Mutations in a minibinder against a bacterial Rieske domain-containing protein

The target was a Rieske domain-containing protein from bacteria.

Target sequence: MKLHILFVISLFLMSGSCGKQNTHPVPYVPFNQSIDLNLPSYYALSGVGGFAYVIGGSRGIIVYRRSIDEFIAFDRHSPADPNAACDKPLYPDADNFLILKDSCSGATFSLYDGSPISGSQYGLMQYACNFNGNNIVTIYN

Starting binder sequence: QVSPNLLRIFLLFFYKNGGKKFKFKQGESPEEIIKRFAKTKDGKKFYKFLKEQVERYKNNPKKYKQYKDALEEFEKYMQ

Backbone model:
Amino acid sequence: MKLHILFVISLFLMSGSCGKQNTHPVPYVPFNQSIDLNLPSYYALSGVGGFAYVIGGSRGIIVYRRSIDEFIAFDRHSPADPNAACDKPLYPDADNFLILKDSCSGATFSLYDGSPISGSQYGLMQYACNFNGNNIVTIYN
Amino acid sequence: QVSPNLLRIFLLFFYKNGGKKFKFKQGESPEEIIKRFAKTKDGKKFYKFLKEQVERYKNNPKKYKQYKDALEEFEKYMQ
Repeated sequence: MKLHILFVISLFLMSGSCGKQNTHPVPYVPFNQSIDLNLPSYYALSGVGGFAYVIGGSRGIIVYRRSIDEFIAFDRHSPADPNAACDKPLYPDADNFLILKDSCSGATFSLYDGSPISGSQYGLMQYACNFNGNNIVTIYN
Repeated sequence: QVSPNLLRIFLLFFYKNGGKKFKFKQGESPEEIIKRFAKTKDGKKFYKFLKEQVERYKNNPKKYKQYKDALEEFEKYMQ
């Protein structure tokens, strides 16, 4: 005879270890806006290899035309400067425009895909782009 | 069209070597940039660098593939 209690299965109090995850250092700011490539502000985007700025996001948005059908967009808030202490947001190098620079930390990033080149553990905050095939690019997150 | 892999390796090489004489400005596509770069002295140094990395990483399958693929792609522009 015995009695026992095999009852030890209720040990699930695990743990909510939520909230210790790495989060992207650039804050999320809702954005959804279409731009018309026929407007003068976006003329550089009419050809492949051009970029333009769009007001919005945390510190502004840079949009780049990678190919005839493909745009990519990033927040200009440097992940190496999470508190936005630097006076300048990210900007392309004057001679080598695919290198985005954080002028305060010296961190650099690729405008082509948002990846860090040097000085940051994180890539850029990216926005989705939808191109209608003609003149409208919708940028959103 | 230039792969993200080749472009990333190119930008890392350029950052490390401070290529003051080779410049690429807004309005050039990635393909135009690489094609023009491949015909320069620095483009030949980059080709040599890619070959060196393929040999260096022959026992690291992930890095070997990254550099081997970049080398094969870049060779198309050096013709």

Every structure and binding outcome here came from computation, not experiment.

Trial 1 introduced Leu11Phe in the binder's first helix, a mutation expected to hurt binding greatly. In the starting design, which served as the baseline, Leu11 rested against target Leu98 and Ser110. With phenylalanine, the binder could not be placed reliably on the target, perhaps because the rigid ring was too large for that space.

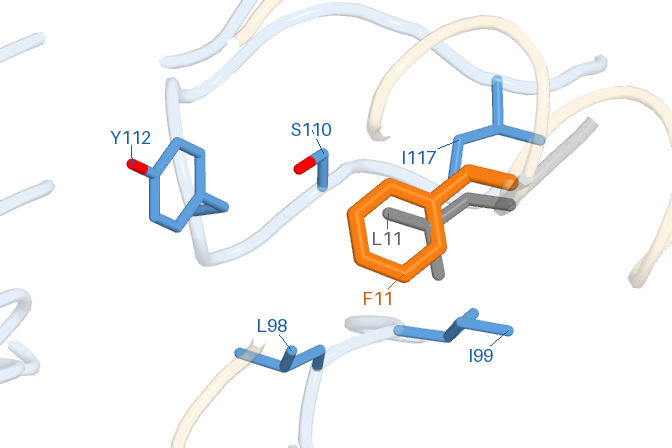
Leu11Phe, with the old side chain in gray, the new one in orange, and target Leu98, Ile99, Ser110, Tyr112 and Ile117 in blue. Here and below, any dashes link polar atoms that lie close in one sampled model; a bond that most other predictions lack is treated as absent in the text.

Trial 2 combined Tyr15Asn + Phe22Ile + Phe24Tyr, and the set is expected to hurt severely. Binder Tyr15 had lain against target Thr108, Ile117 and Ser118, hydrogen bonding to the serine. In the binder's loop, Phe24 had covered target Asn96, Phe97 and Leu98, while Phe22 only grazed Asn96. No dependable binding mode emerged, and the damage could not be assigned to one mutation.

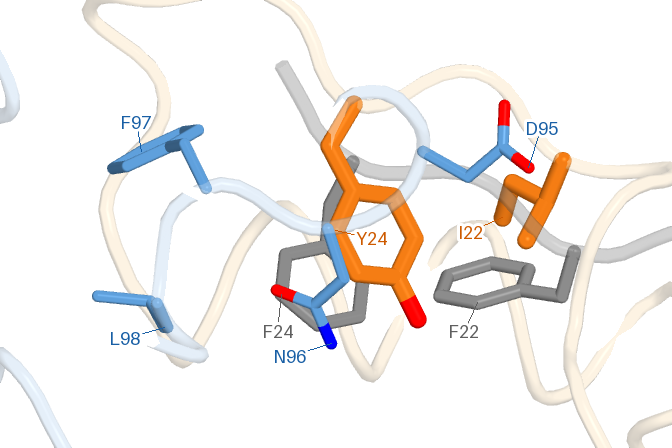
Phe24Tyr and Phe22Ile beside target Asp95, Asn96, Phe97 and Leu98.

Trial 3 made Gln1Ser, which is expected to leave binding about the same. The binder's N-terminal glutamine had only brushed target Ser67, Glu70 and Tyr112, and serine made no lasting contact. The baseline was kept.

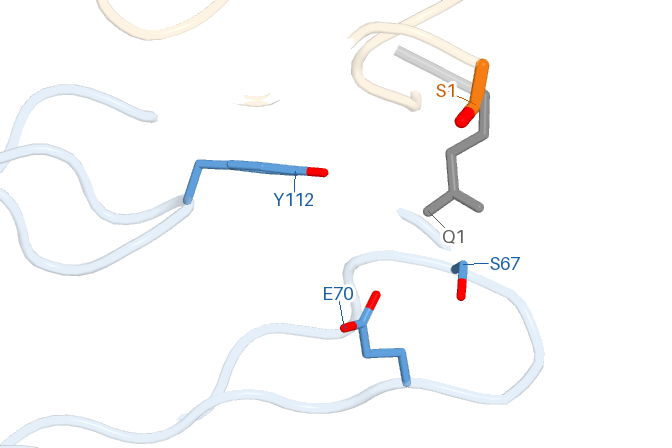
Gln1Ser with target Ser67, Glu70 and Tyr112.

Trial 4 tested Gln26Leu, and the change is expected to hurt. Gln26, in the binder's loop, had fitted against target Gly50, Phe51 and Phe97 and hydrogen bonded to the Phe51 backbone. Leucine, lacking a polar amide, kept only the packing against Phe51. Backbone hydrogen bonds from binder Phe24 to target Phe97 and from binder Gly27 to target Gly49 also disappeared, suggesting that glutamine helped seat the loop.

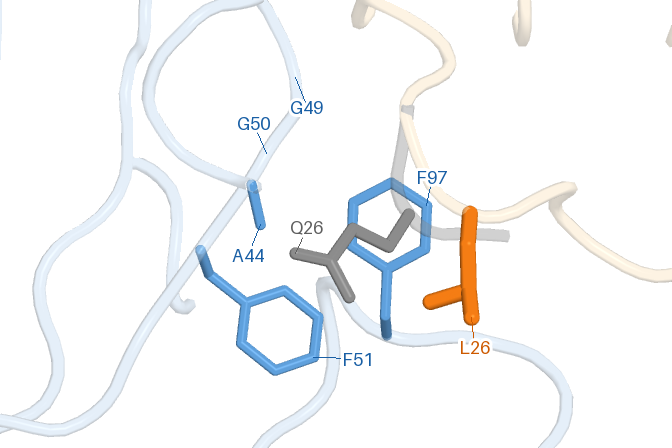
Gln26Leu among target Gly49, Gly50, Phe51 and Phe97.

In trial 5 the mutation was Lys25Gly, which is expected to hurt. Either residue at this loop position only skimmed target Asp95 and Phe97, so the contacts did not explain the result. Glycine may have made the loop too flexible.

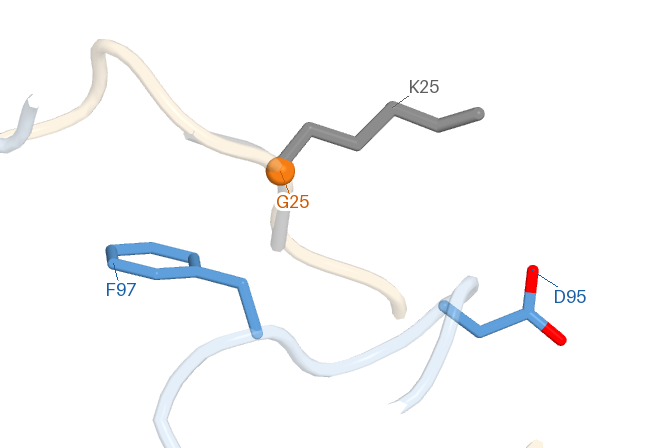
Lys25Gly near target Asp95 and Phe97.

Trial 6 brought together Leu7Ile + Phe22Leu + Phe24Tyr, a combination expected to hurt. Binder Leu7, in the first helix, had spanned target Leu98 and Tyr112, whereas isoleucine reached only Tyr112. Binder Tyr24 still lay against target Asn96 and Phe97 but lost Leu98 and the backbone hydrogen bonds to Asp95, Asn96 and Phe97. Binder position 22 stayed peripheral. Poorer coverage of target Leu98 was one plausible cause.

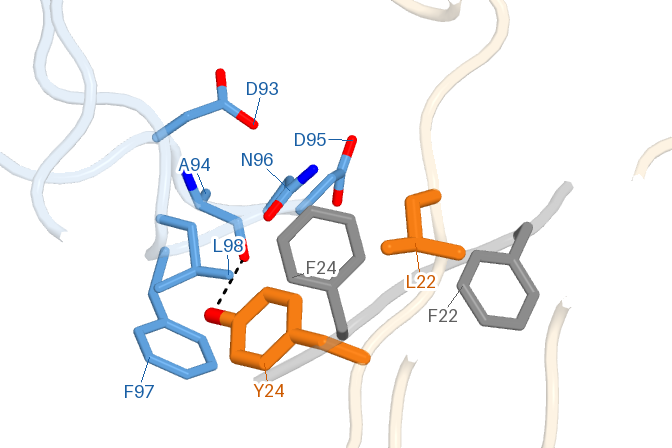
Phe24Tyr and Phe22Leu along the target stretch from Asp93 to Leu98.

Trial 7 introduced Leu7Met, a mutation expected to help binding greatly. Methionine retained the contacts with target Leu98 and Tyr112, and binder Leu11, a helical turn away, gained one with target Ile99. A longer, unbranched side chain may have adapted better to this hydrophobic patch and let the helix settle. This design became the baseline.

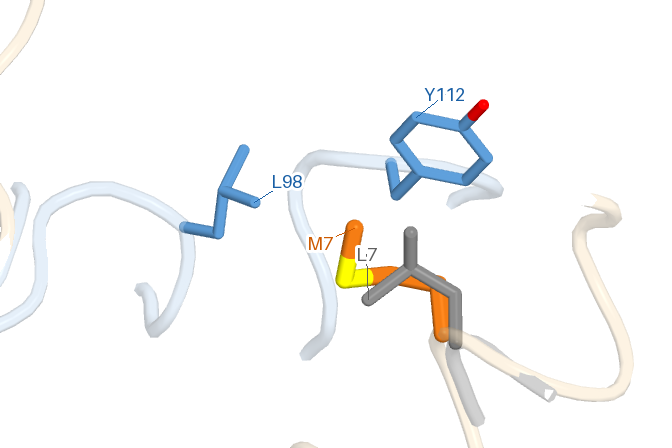
Leu7Met with target Leu98 and Tyr112.

Trial 8 paired Gly19Ala + Ile33Met, and together they are expected to hurt. Ile33, in the binder's second helix, had leaned on target Phe97, but methionine merely grazed Leu98. In the binder's loop, Ala19 lost a faint contact with target Asn96, and Phe24 lost its backbone bond to Phe97. Binder Lys25 also gave up interactions it made in this baseline, a hydrogen bond to the target Ala94 backbone and a salt bridge with Asp95.

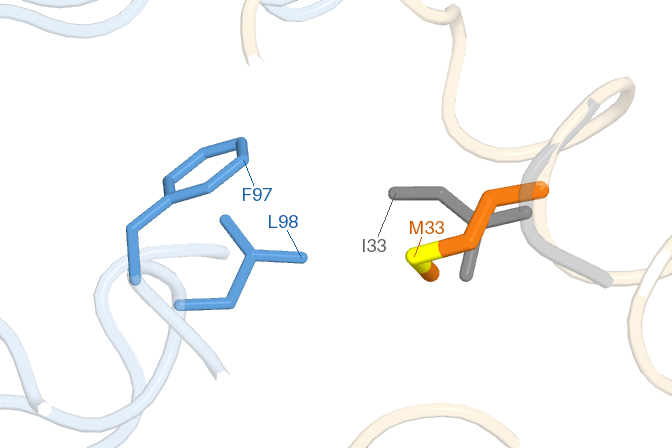
Ile33Met beside target Phe97 and Leu98.

Trial 9 changed the loop with Phe22His + Phe24Glu + Gln26Tyr, which is expected to hurt badly. Binder Glu24 hydrogen bonded to target Asn96 but lost the Leu98 contact and the backbone bond to Phe97. Binder Tyr26 kept only packing against target Phe51, His22 had no stable partner, and Lys25 let go of target Ala94 and Asp95. A new negative charge near target Asp95 may have added to these losses.

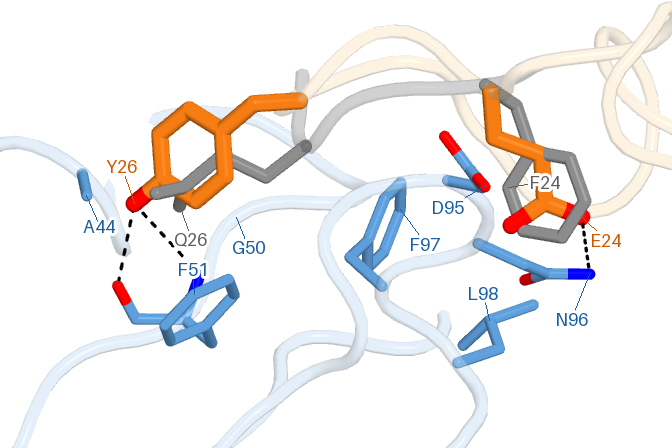
Phe24Glu and Gln26Tyr with target Phe51, Asp95, Asn96, Phe97 and Leu98.

Trial 10 made Ile33Leu alone, and it is expected to hurt. Like methionine, leucine left target Phe97 and only brushed Leu98, and binder Phe24 and Lys25 lost the same bonds as in trial 8. Since leucine and isoleucine are isomers, shape was the likely issue: branching close to the backbone may have suited the ring of target Phe97.

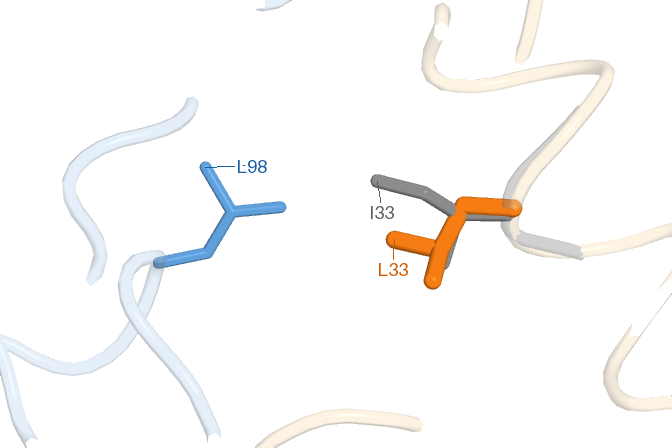
Ile33Leu near target Leu98, with the old binder laid onto the new pose.

In trial 11 the mutations were Phe24Lys + Lys25Arg, which are expected to hurt greatly. Binder Lys24 left the target's Asp95 to Leu98 stretch and just reached Gly49, while Arg25 kept none of the former lysine's bonds. The binder shifted on the target, and its Gln26 came away from target Phe51 and Phe97. Keeping a positive charge at position 25 was not enough to hold the loop in place.

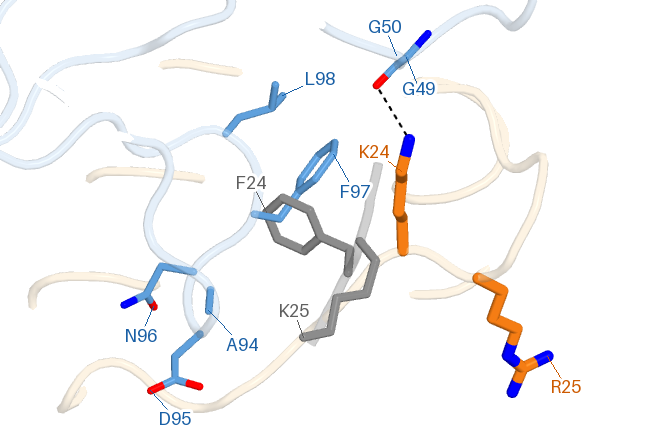
Phe24Lys and Lys25Arg with target Gly49, Gly50 and Ala94 through Leu98.

Trial 12 repeated Gln26Leu on the baseline carrying Met7, where it is also expected to hurt. Leucine again touched target Phe51 without the hydrogen bond or the Phe97 contact. Binder Phe24 and Lys25 lost bonds too, supporting the inference that glutamine steadied its neighbours.

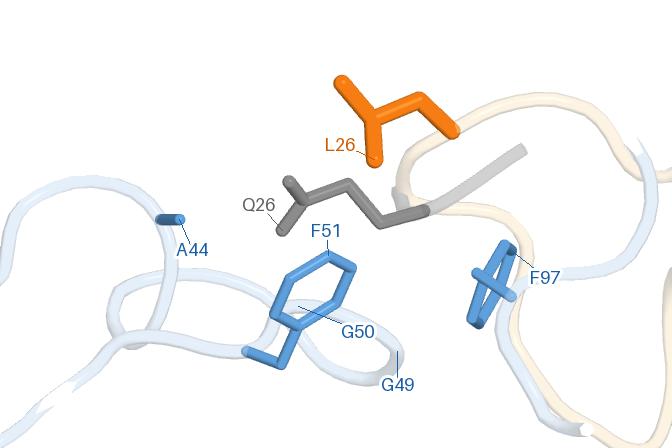
Gln26Leu beside target Ala44, Gly49, Gly50, Phe51 and Phe97.

Trial 13 combined Leu11Ile + Lys23Phe + Pro30Gln, and the result is expected to hurt severely. Binder Ile11 kept target Leu98 but traded Ile99, Ser110 and Ile117 for Tyr112. Uncharged Phe23 in the loop could not retain the salt bridge with target Asp95. In the second helix, Gln30 stayed on target Tyr112 and added a hydrogen bond to the Arg66 backbone. Elsewhere, binder Tyr15 gained target Ile99, but Met7 lost target Leu98, and Val2 and Phe24 lost backbone bonds to target Tyr112 and Phe97, respectively. The new contacts apparently did not compensate.

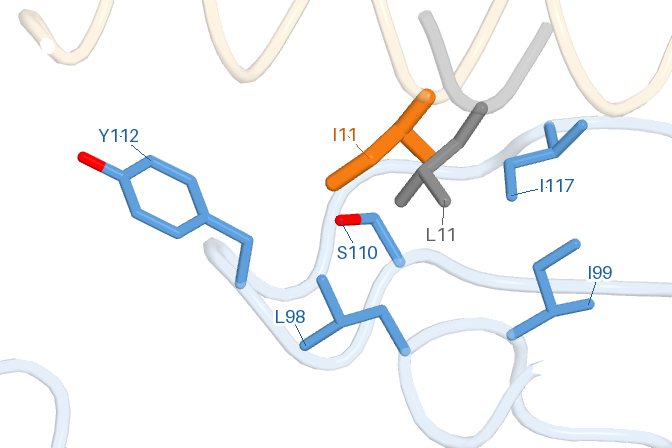
Leu11Ile among target Leu98, Ile99, Ser110, Tyr112 and Ile117.

Trial 14 tested Phe22Met + Gln26Lys, a pair expected to hurt. Binder position 22 remained at the fringe of target Asn96, whereas Lys26 made no stable contact in place of glutamine's hold on target Phe51 and Phe97. Bonds from binder Phe24 and Lys25 were lost again. Position 26 seemed the likelier cause, though it was not isolated here.

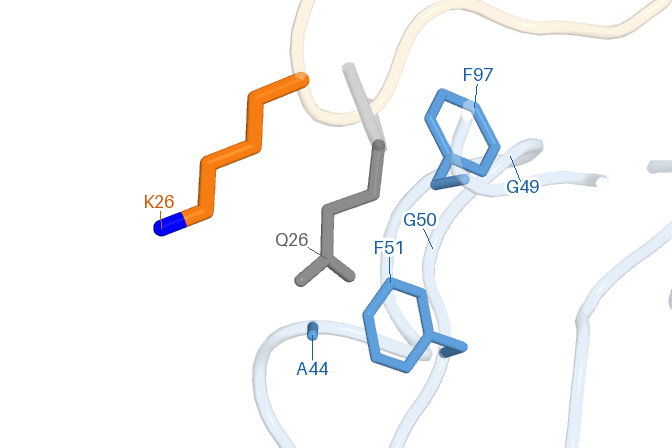
Gln26Lys with target Gly49, Gly50, Phe51 and Phe97.

Trial 15 paired Gln1Ser + Glu32Lys, and together they are expected to help. Binder Ser1 lightly touched target Glu70 and Tyr112, where the baseline's glutamine had no lasting contact. Position 32, in the second helix, made no stable target contact before or after, and binder Leu11 lost target Ile99. These contacts did not explain the gain. Gln1Ser had been neutral on the starting design, hinting at a role for the charge reversal, but Glu32Lys was not tested alone. Both mutations entered the baseline.

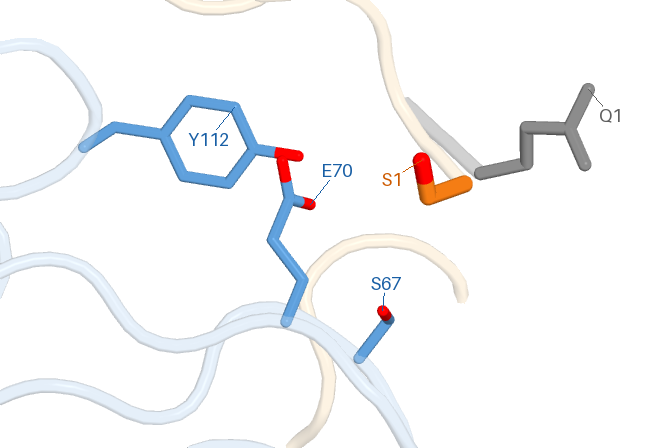
Gln1Ser near target Ser67, Glu70 and Tyr112.

Trial 16 introduced Lys23Asn + Gln26Ile, which is expected to hurt. Binder Asn23 still touched target Asp95 but formed no salt bridge, and Ile26 still lay against target Phe51 and Phe97 but formed no hydrogen bond. Binder Phe24 and Lys25 lost their bonds to the backbones of target Phe97 and Ala94, respectively. Packing alone seemed a poor substitute for the loop's polar interactions.

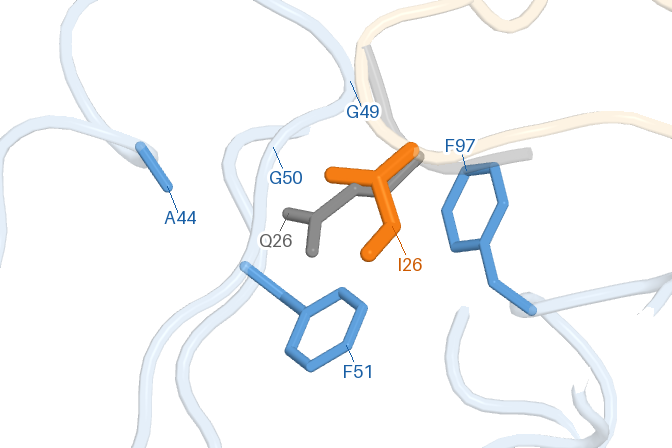
Gln26Ile among target Gly49, Gly50, Phe51 and Phe97.

In trial 17 the mutations were Leu11Asn + Glu28Arg, and they are expected to hurt greatly. Binder Asn11 hydrogen bonded to target Asn96 and touched Ile99, but gave up Leu98, Ser110 and Ile117. Loop position 28 stayed marginal, near target Val48 and Gly49. A short polar side chain probably suited the largely hydrophobic site at position 11 poorly, although the arginine may have contributed.

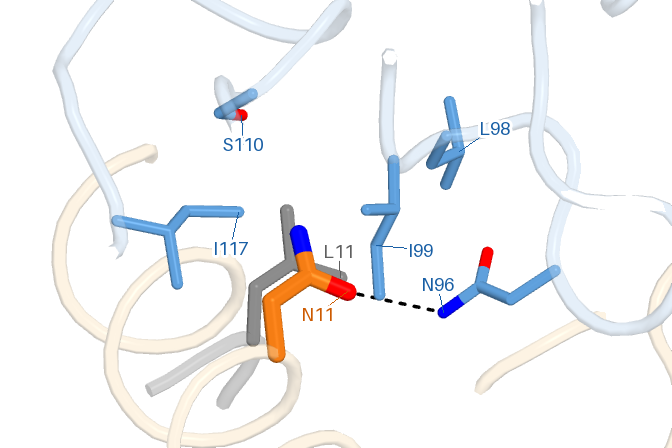
Leu11Asn with target Asn96, Leu98, Ile99, Ser110 and Ile117.

Trial 18 combined Leu12Lys + Phe14Tyr + Phe24Pro, a set expected to help. In the first helix, Lys12 kept the contact with target Ile117, and Tyr14 kept those with target Asn96 and Ile99. Binder Pro24, which has no backbone NH, stayed against target Asn96 and Phe97 but lost Leu98 and the backbone bonds to Asp95 and Phe97. Binder Gln26 gained target Gly50, while Lys25 lost its bond to target Ala94. Proline may have stiffened the loop in a useful shape, but no single mutation could be credited. All were carried into the baseline.

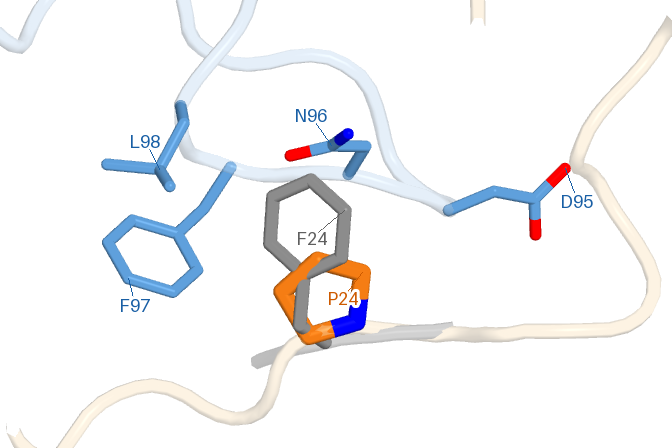
Phe24Pro beside target Asp95, Asn96, Phe97 and Leu98.

Trial 19 made Ser29Ala, which is expected to make little difference. Alanine, in the binder's loop, sat against target Val48, which serine had only grazed. Binder Pro4 lost target Asp113, however, and Gln26 lost its packing against target Gly50 and Phe97, possibly cancelling the gain. The mutation was not kept.

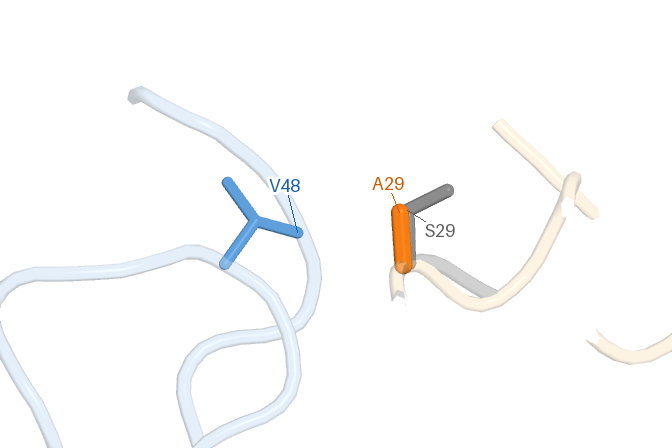
Ser29Ala next to target Val48.

The best design came from trial 18 and carried Gln1Ser + Leu7Met + Leu12Lys + Phe14Tyr + Phe24Pro + Glu32Lys. It was predicted to bind far better than the starting design, with a confidently modelled interface.

Final binder sequence: SVSPNLMRIFLKFYYKNGGKKFKPKQGESPEKIIKRFAKTKDGKKFYKFLKEQVERYKNNPKKYKQYKDALEEFEKYMQ

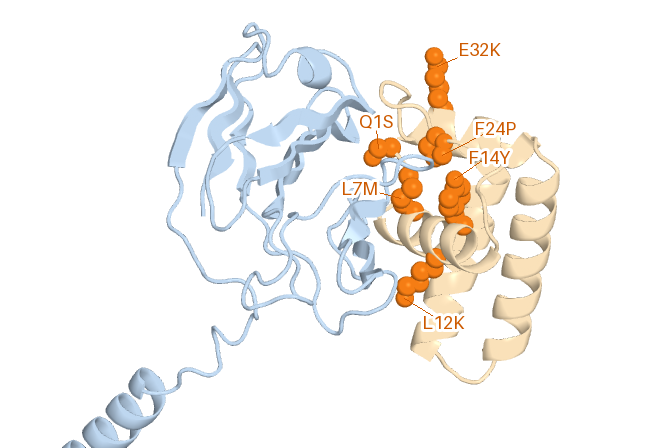
The whole final complex, with the target in pale blue, the binder in pale orange and side chains that differ from the start as orange spheres.

The predictions favored a binder whose first helix covered target Leu98, Ile99, Tyr112 and Ile117 with well-fitted hydrophobic side chains. Flexible methionine at binder position 7 gave the only gain traced to a single mutation. Position 11 did best with leucine, while designs with an aromatic, beta-branched or polar residue there fared far worse, though only phenylalanine was tested alone. Aromatic residues at binder positions 14 and 15 completed this face, and Val2, Pro4 and Pro30 gathered around target Tyr112.

In the binder's loop, the predictions favored glutamine at 26 for its hydrogen bond to the target Phe51 backbone, with Gly27 bonded to target Gly49, and lysines at 23 and 25 near target Asp95. Position 24 did best as phenylalanine or, alongside Lys12 and Tyr14, as proline, so its backbone hydrogen bonds appeared dispensable in that setting. In the second helix, isoleucine at 33 was preferred against target Phe97. The predictions argued against replacing binder Gln26, putting glycine at 25 or, on the evidence of combined mutations, placing a charge at 24 or removing the one at 23. They also warned against treating leucine and isoleucine as interchangeable at this interface.